# Reading a nanobody interface on an archaeal OB fold

The surface covered by this nanobody combined hydrophobic side chains on and around a few beta strands with a cluster of acidic residues and part of the C-terminal tail. It belonged to a Methanobacterium nucleic acid binding OB-fold protein of the tRNA/helicase type, possibly just one of its domains.

Target sequence: MVRRIQNNKNQGWEEVKDPEDSIWRPEAIGDEISGIYLCKETDVGIYHSNKYTLETDNGEVDVFGSAVLDKKFDDIPIGYEVKIIYQGEKPSKPPKKPFKLFQVFKRSVNPD

Starting nanobody: QVQLVESGGGVVQAGGSLRLSCAASGSIDGIKVMAWYRQAPGNVRRLVAAITSRGDMTNYEDSVRGRFTISRDNAENTVSLQMNSLKPEDTAIYYCNVVRRDRVTGRLEQSWGQGTQVTVSS

Structure prediction before any mutation:
């Protein structure tokens, strides 16, 4: 008997993904994310980072902060639409790791 | 569809207080942001204050920080704006705004109230 995968797991079931699956991780220059800035959490994880939550068309996505992003988010009111575009990495003085660069845009939900 | 009804506007002397209220009804699931905007004559509509569904995070325009307080009622889908120490420059039409995720379309959509006039006389 050939088992056809029609197990009950696929009959209207949807996988609930791990929280890390909702983290924006840009890889290529030009990768972008946009959404409504919902909240900021401080002192997150083992690196004590800021974490910014955006409501995107595909649901909530978390963006981990960095020296670059934290400064830009300081100038963005919550409830605004935000777009972040990855611009690649720039070398740092050793032993520091290269840092990621971003172009960041903001607008109120009612742009006019 | 979300229906928004503002109330609480009026005329008040400088230094006075008003409390605006906005009740959301209809398709009120999935609300992500509730906000107050204002529009003075000859100007564009500008954000005054916003409150988000995530941890009730708030944001205020610099000119109202410390004087205005936005709040929401957990049970009533009502957003309020307590306006203290009012100045003539606060004179405007105040609009309620809601951003929600529409469960049917999956898209973020906004709704606006019809506006309520606030007039602050010197």
């Amino acid at each position: 008997m050939v088992r056809r995968i029609q197990n009950n797991k696929n009959q209207g079931w949807e996988e609930v993904k791990d929280p890390e699956d909702s983290i924006w991780r840009p890889e290529a220059i030009g990768d972008e994310i946009s959404g409504i800035y919902l909240c900021k959490e401080t002192d997150v994880g083992i690196y004590h980072s800021n974490k910014y939550t955006l409501e995107t068309d595909n649901g909530e996505v978390d963006v981990f902060g960095s020296a670059v992003l934290d400064k830009k988010f300081d100038d963005i009111p919550i409830g605004y639409e935000v777009k972040i575009i990855y611009q690649g990495e720039k070398p740092s003085k050793p032993p520091k790791k290269p840092f990621k660069l971003f172009q960041v845009f903001k607008r109120s939900v009612n742009p006019d | 569809q979300v229906q928004l009804v503002e109330s609480g506007g009026g005329v008040v002397q400088a230094g006075g207080s008003l409390r605006l209220s906005c009740a959301a009804s209809g398709s009120i699931d999935g609300i992500k942001v509730m906000a107050w905007y204002r529009q003075a004559p000859g100007n564009v509509r500008r954000l005054v204050a916003a409150i988000t569904s995530r941890g009730d995070m708030t944001n205020y325009e610099d000119s109202v920080r410390g004087r205005f307080t936005i709040s929401r009622d957990n049970a009533e889908n009502t957003v309020s704006l307590q306006m203290n120490s009012l100045k003539p420059e606060d004179t405007a039409i105040y609009y309620c705004n809601v951003v929600r995720r529409d469960r049917v379309t999956g898209r973020l959509e906004q709704s606006w109230g019809q506006g309520t006039q606030v007039t602050v006389s010197s």

The structures were predictions, and every binding outcome was computed from them rather than measured. Numbering runs sequentially along each chain, without an antibody scheme. All mutations were in the nanobody, and each mutant was built on and compared with the best design so far, called the template.

## 1. Asn59 and Arg101

Changing asparagine 59 to serine and arginine 101 to glutamate reduced predicted binding. In CDR2, Asn59 had rested against the target's Pro77 and Ile78. In CDR3, Arg101 had formed a salt bridge with the target's Glu55 and hydrogen bonds to the backbone of Thr56 and Asp57. The mutant could not be placed reliably. Charge repulsion was a plausible cause, though neither mutation was tested alone.

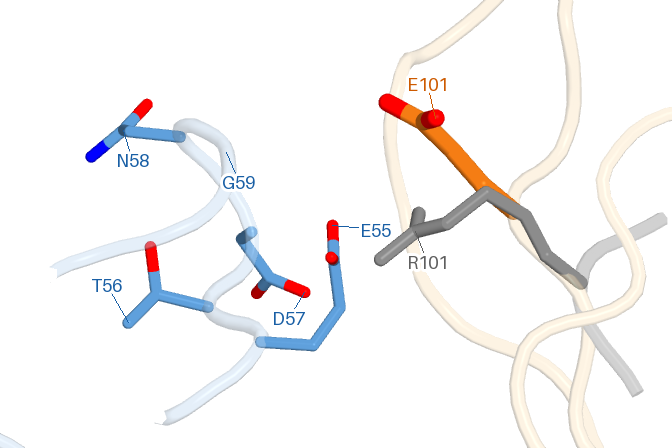
Arginine 101 to glutamate near the target's Glu55, Thr56 and Asp57, with the old side chain gray, the new one orange and target residues blue. These views use one predicted model apiece and draw its polar contacts as dashes; some don't hold up in repeat predictions, and the text doesn't count them.

## 2. Leu108

Mutating leucine 108 to asparagine was predicted to weaken binding. This CDR3 leucine had leaned on the target's Glu55, and no dependable pose emerged without it. Even glutamate has a nonpolar stem, which leucine may have covered better.

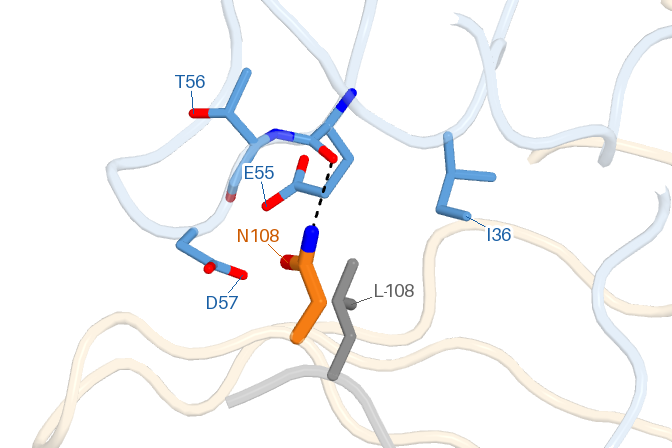
Leucine 108 to asparagine, with the target's Ile36, Glu55, Thr56 and Asp57.

## 3. Lys32 and Asn59

With lysine 32 to isoleucine and asparagine 59 to lysine, predicted binding fell. Lys32 in CDR1 had supplied another salt bridge to the target's Glu55, which isoleucine cannot form. The new lysine also brought charge to a position facing the target's nonpolar Pro77 and Ile78. Either could have contributed, and the pose was uncertain.

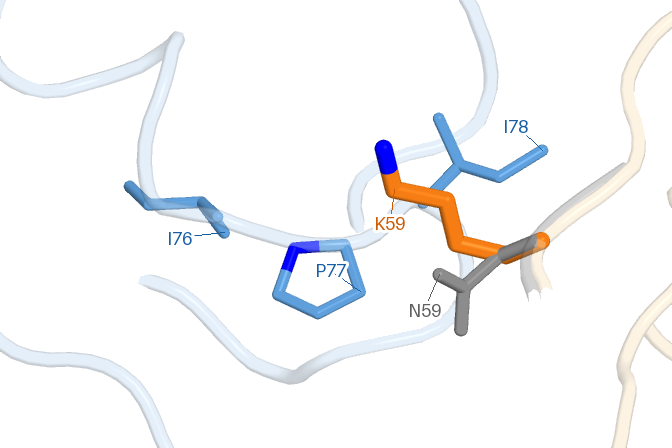
Asparagine 59 to lysine, overlaid on the template's pose near the target's Ile76, Pro77 and Ile78.

## 4. Thr52 and Gly106

Threonine 52 to isoleucine, paired with glycine 106 to alanine, lowered predicted binding and left the pose unresolved. Thr52 in CDR2 had hydrogen-bonded to the target's Leu38 backbone, while Gly106 in CDR3 only grazed its Asp57. Losing the hydroxyl may have mattered, as may stiffening CDR3.

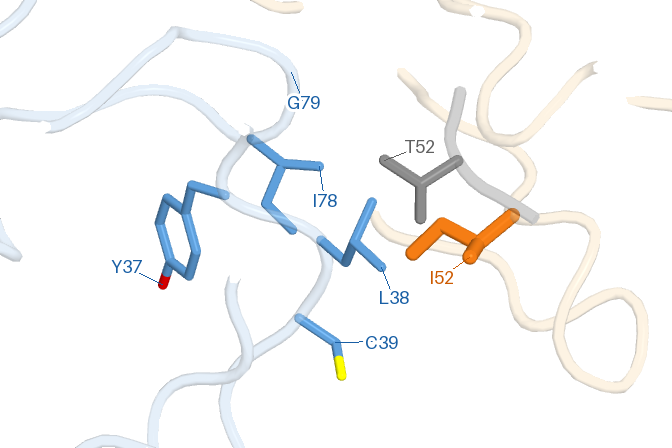
Threonine 52 to isoleucine, with the target's Leu38, Cys39 and Ile78.

## 5. Gly55

Changing glycine 55 to lysine improved predicted binding. The CDR2 glycine had made no lasting contact, whereas lysine lay against the target's Cys39 and formed a salt bridge with Glu41. Its length and positive charge apparently suited this acidic edge. The mutant became the template.

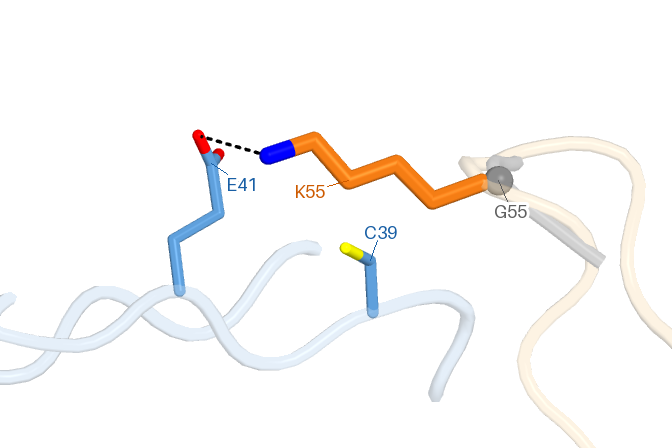
Glycine 55 to lysine beside the target's Cys39 and Glu41.

## 6. Asn59

Predicted binding was essentially unchanged by asparagine 59 to tyrosine. The ring met the same target residues, Pro77 and Ile78, and the nanobody's Val33 gained contact with the target's Gly79. The extra bulk seemed tolerated without being useful, and the template kept asparagine.

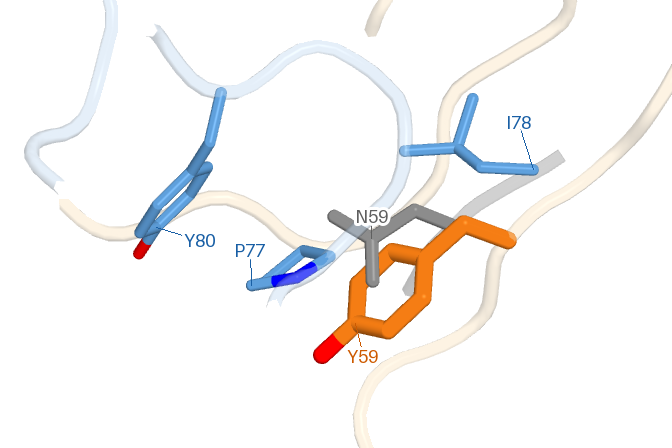
Asparagine 59 to tyrosine, with the target's Pro77, Ile78 and Tyr80.

## 7. Thr52 and Arg54

Together, threonine 52 to glutamine and arginine 54 to glycine were predicted to weaken binding. Arg54 in CDR2 had covered the target's Leu38 and Cys39 and formed salt bridges with Glu41 and Glu60. Glycine offered no side chain, and glutamine may have been too long to preserve Thr52's hydrogen bond. No reliable pose was available to check this.

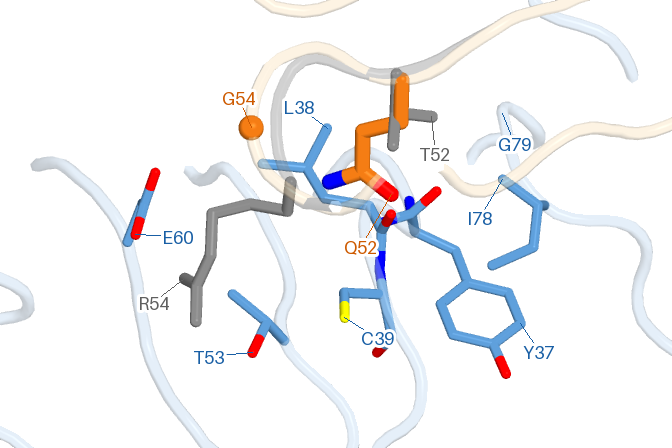
Threonine 52 to glutamine and arginine 54 to glycine, overlaid on the template's pose near the target's Leu38, Cys39, Glu60 and Ile78.

## 8. Thr58 and Arg101

Predicted binding dropped sharply with threonine 58 to serine and arginine 101 to glutamine, and the pose became uncertain. Thr58 in CDR2 had only brushed the target's Ile78. Neutral glutamine could not reproduce Arg101's salt bridge to the target's Glu55, a likely cost, although the serine may have shared responsibility.

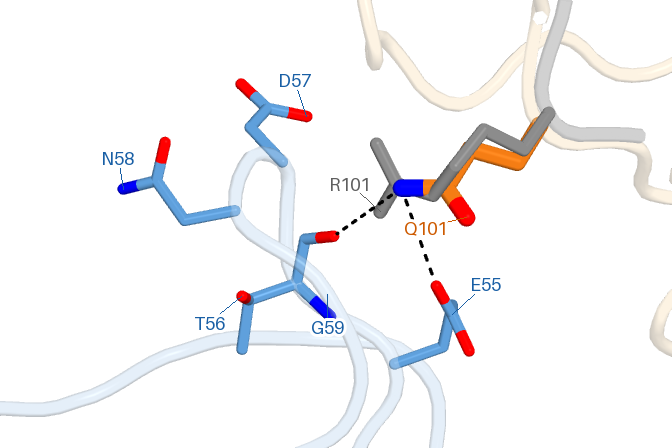
Arginine 101 to glutamine near the target's Glu55, Thr56 and Asp57.

## 9. Val33 and Arg101

Valine 33 to proline with arginine 101 to aspartate greatly reduced predicted binding, leaving no trustworthy pose. Val33 in CDR1 had lightly touched the target's Ile36 and Leu38, and proline may have distorted the backbone there. Aspartate put a negative charge where arginine had paired with the target's Glu55.

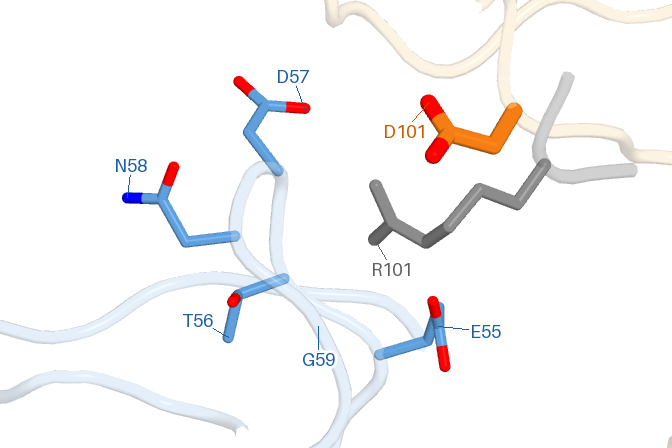
Arginine 101 to aspartate, overlaid on the template's pose near the target's Glu55, Thr56 and Asp57.

## 10. Thr58

On its own, threonine 58 to leucine reduced predicted binding. The mutant had no convincing pose, which threonine's marginal contact with the target's Ile78 did not explain. Threonine may have helped shape CDR2.

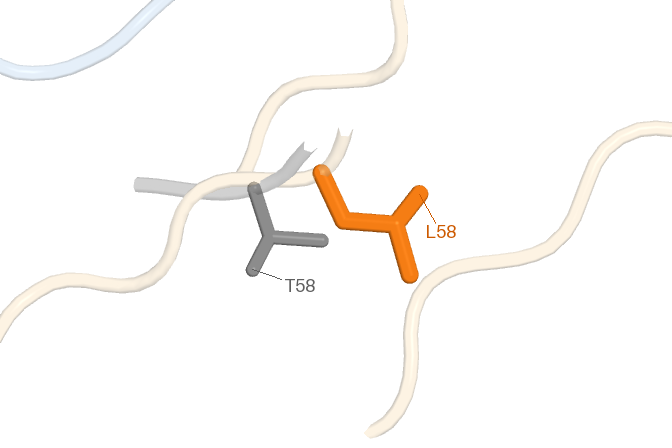
Threonine 58 to leucine, with no target residue near enough to draw.

## 11. Met57 and Val99

Methionine 57 to alanine and valine 99 to isoleucine were predicted to strengthen binding. In CDR2, alanine retained methionine's contacts with the target's Cys39 and Ile78. In CDR3, isoleucine still met the target's Ile36 and also reached Val109, while the nanobody's Lys55 lost touch with Cys39. A better hydrophobic fit at either position could explain the gain. Both mutations entered the template.

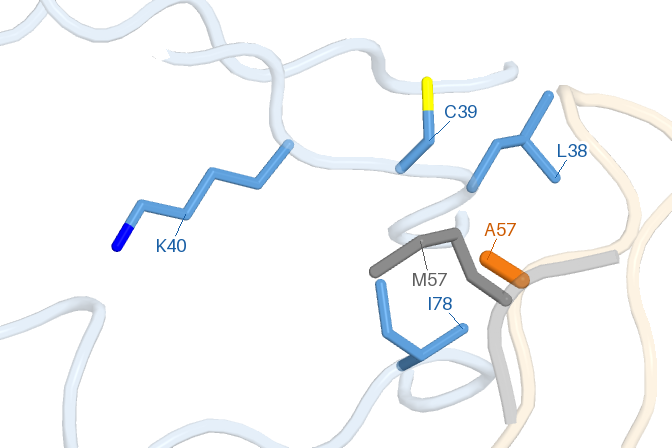
Methionine 57 to alanine, with the target's Leu38, Cys39 and Ile78.

## 12. Asn59

Mutating asparagine 59 to valine weakened predicted binding. Valine still touched the target's Pro77 and Ile78, so the contacts left the decline unexplained. Hydrophobic neighbors were no guarantee that a hydrophobic side chain would help.

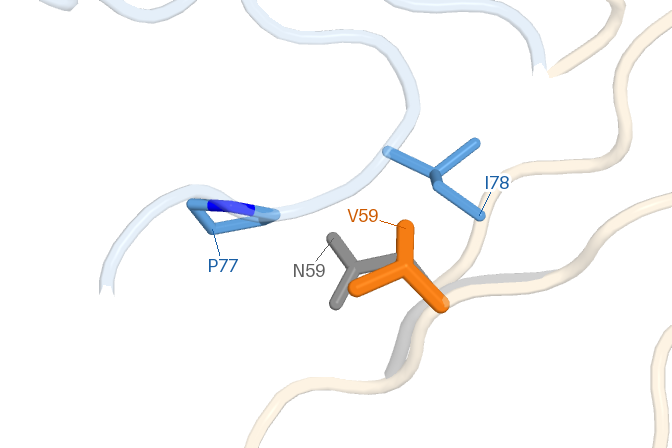
Asparagine 59 to valine beside the target's Pro77 and Ile78.

## 13. Arg54 and Gln110

Predicted binding improved with arginine 54 to valine and glutamine 110 to asparagine. Valine kept contact with the target's Leu38 and Cys39 but gave up both salt bridges, suggesting that nonpolar cover was enough here. In CDR3, glutamine had only skimmed the target's Val109, whereas asparagine pressed against it and hydrogen-bonded to its backbone. The nanobody's Trp112 also reached Val109, while its Ala57 left the target's Ile78. Both mutations were carried forward, their contributions unseparated.

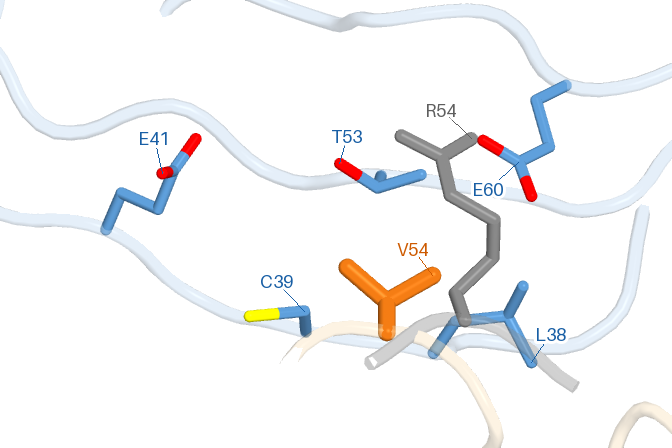
Arginine 54 to valine, with the target's Leu38, Cys39, Glu41 and Glu60.

## 14. Lys32 and Lys55

Lysine 32 to tyrosine plus lysine 55 to tryptophan cut predicted binding steeply. Lys32 had formed salt bridges with the target's Glu55 and Glu60, and Lys55 with its Glu41. Bulky, neutral rings probably suited these acidic partners poorly, and the mutant found no clear pose.

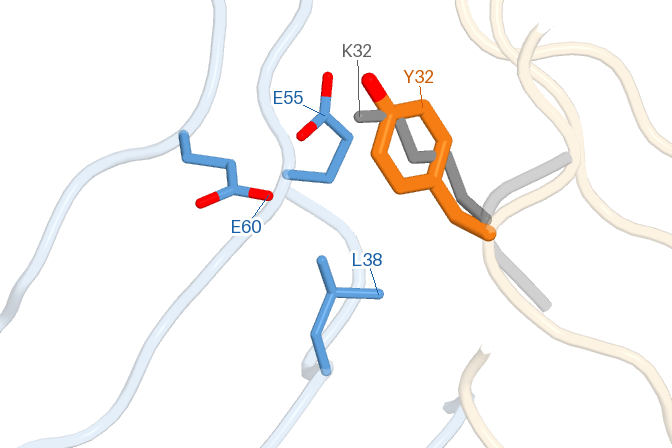
Lysine 32 to tyrosine, with the target's Leu38, Glu55 and Glu60.

## 15. Val33 and Leu108

Valine 33 to alanine and leucine 108 to isoleucine were predicted to weaken binding greatly. Alanine lost valine's light contacts with the target's Ile36, Leu38 and Gly79, and isoleucine scarcely reached the Glu55 that leucine had covered. The nanobody's Trp112 also lost the target's Val109. As asparagine had also fared poorly at 108, leucine's shape may have mattered.

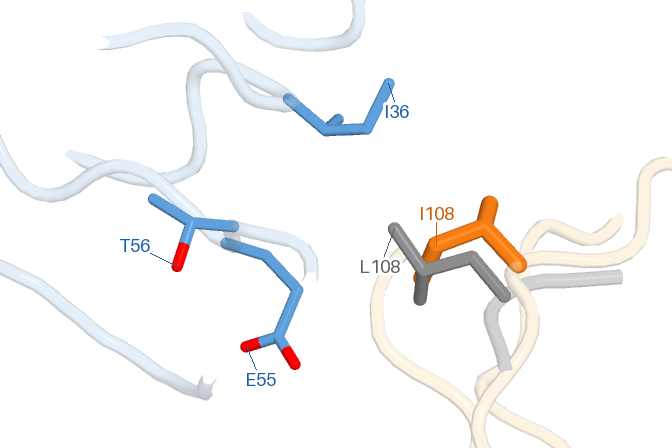
Leucine 108 to isoleucine, with the target's Ile36, Glu55 and Thr56.

## 16. Thr52 and Arg100

Combining threonine 52 to serine with arginine 100 to phenylalanine improved predicted binding. Serine preserved the hydrogen bond to the target's Leu38 backbone, while neither residue at CDR3 position 100 made steady contact. The nanobody's Tyr37 gained a hydrogen bond to the target's Ser108, and its Ala50 met the target's Ile78. Meanwhile, its Lys32 lost the Glu60 salt bridge and its Asn110 the hydrogen bond to Val109. The interface may have settled differently, though neither mutation could be credited alone. This became the template.

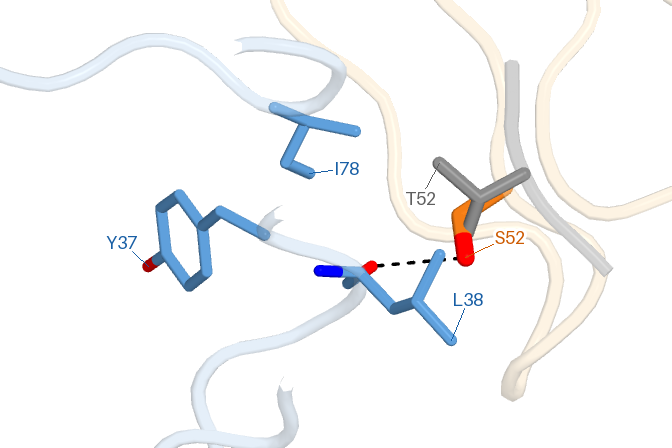
Threonine 52 to serine, with the target's Tyr37, Leu38 and Ile78.

## 17. Asp29

Aspartate 29 to alanine left predicted binding about level. Neither side chain at this CDR1 position engaged the target consistently, and the template stayed.

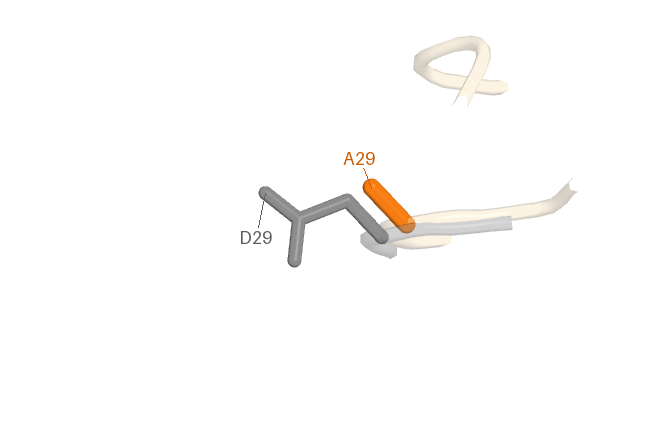
Aspartate 29 to alanine, with no target residue close enough to show.

## 18. Asp29 and Asp102

Aspartate 29 to alanine with aspartate 102 to leucine made no clear difference to predicted binding. Neither position, in CDR1 or CDR3, held a target contact before or after. Removing these negative charges brought no evident benefit, and the mutations were not kept.

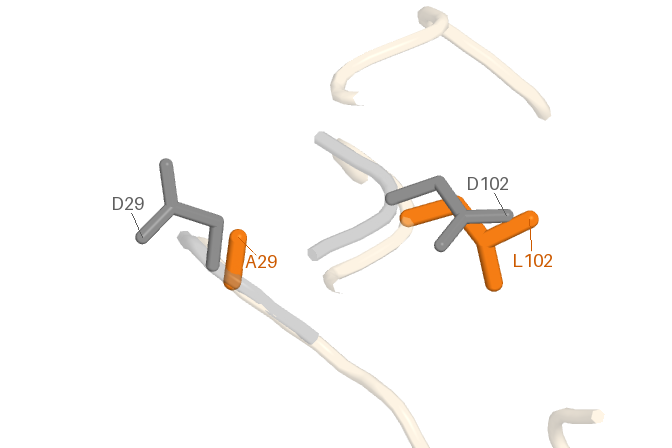
Aspartate 29 to alanine and aspartate 102 to leucine, with no target residue within drawing range.

## What this target wants

Mutant 16 was the best overall, with a confidently modelled interface and far better predicted binding than the start. It carried Ser52, Val54, Lys55, Ala57, Ile99, Phe100 and Asn110.

Final nanobody: QVQLVESGGGVVQAGGSLRLSCAASGSIDGIKVMAWYRQAPGNVRRLVAAISSVKDATNYEDSVRGRFTISRDNAENTVSLQMNSLKPEDTAIYYCNVIFRDRVTGRLENSWGQGTQVTVSS

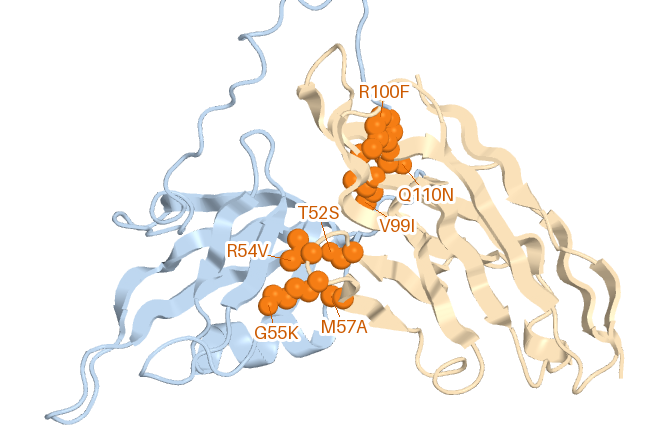
The final complex, with the target pale blue, the nanobody pale orange and side chains that differ from the start as orange spheres.

The predictions favored positive charges aimed at specific acids: the nanobody's Lys32 and Arg101 at the target's Glu55, and its Lys55 at the target's Glu41. Only Lys55 was isolated by a single mutation.

They also favored a small hydroxyl at nanobody position 52 for the target's Leu38 backbone, compact nonpolar side chains at 54 and 57 over Leu38 and Cys39, isoleucine at 99 between Ile36 and Val109, and leucine at 108 against Glu55. Asparagine or tyrosine at 59 suited the target's Pro77 and Ile78. The framework completed the interface, with Leu47 on the target's Pro77 and Tyr80, and Tyr37, Arg45 and Trp112 along its tail.

The predictions argued against leucine at nanobody position 58, valine at 59 and asparagine at 108. With less certainty, because the mutations came in pairs, they also disfavored removing the charge at 32 or 101, enlarging residue 52, or replacing Val33.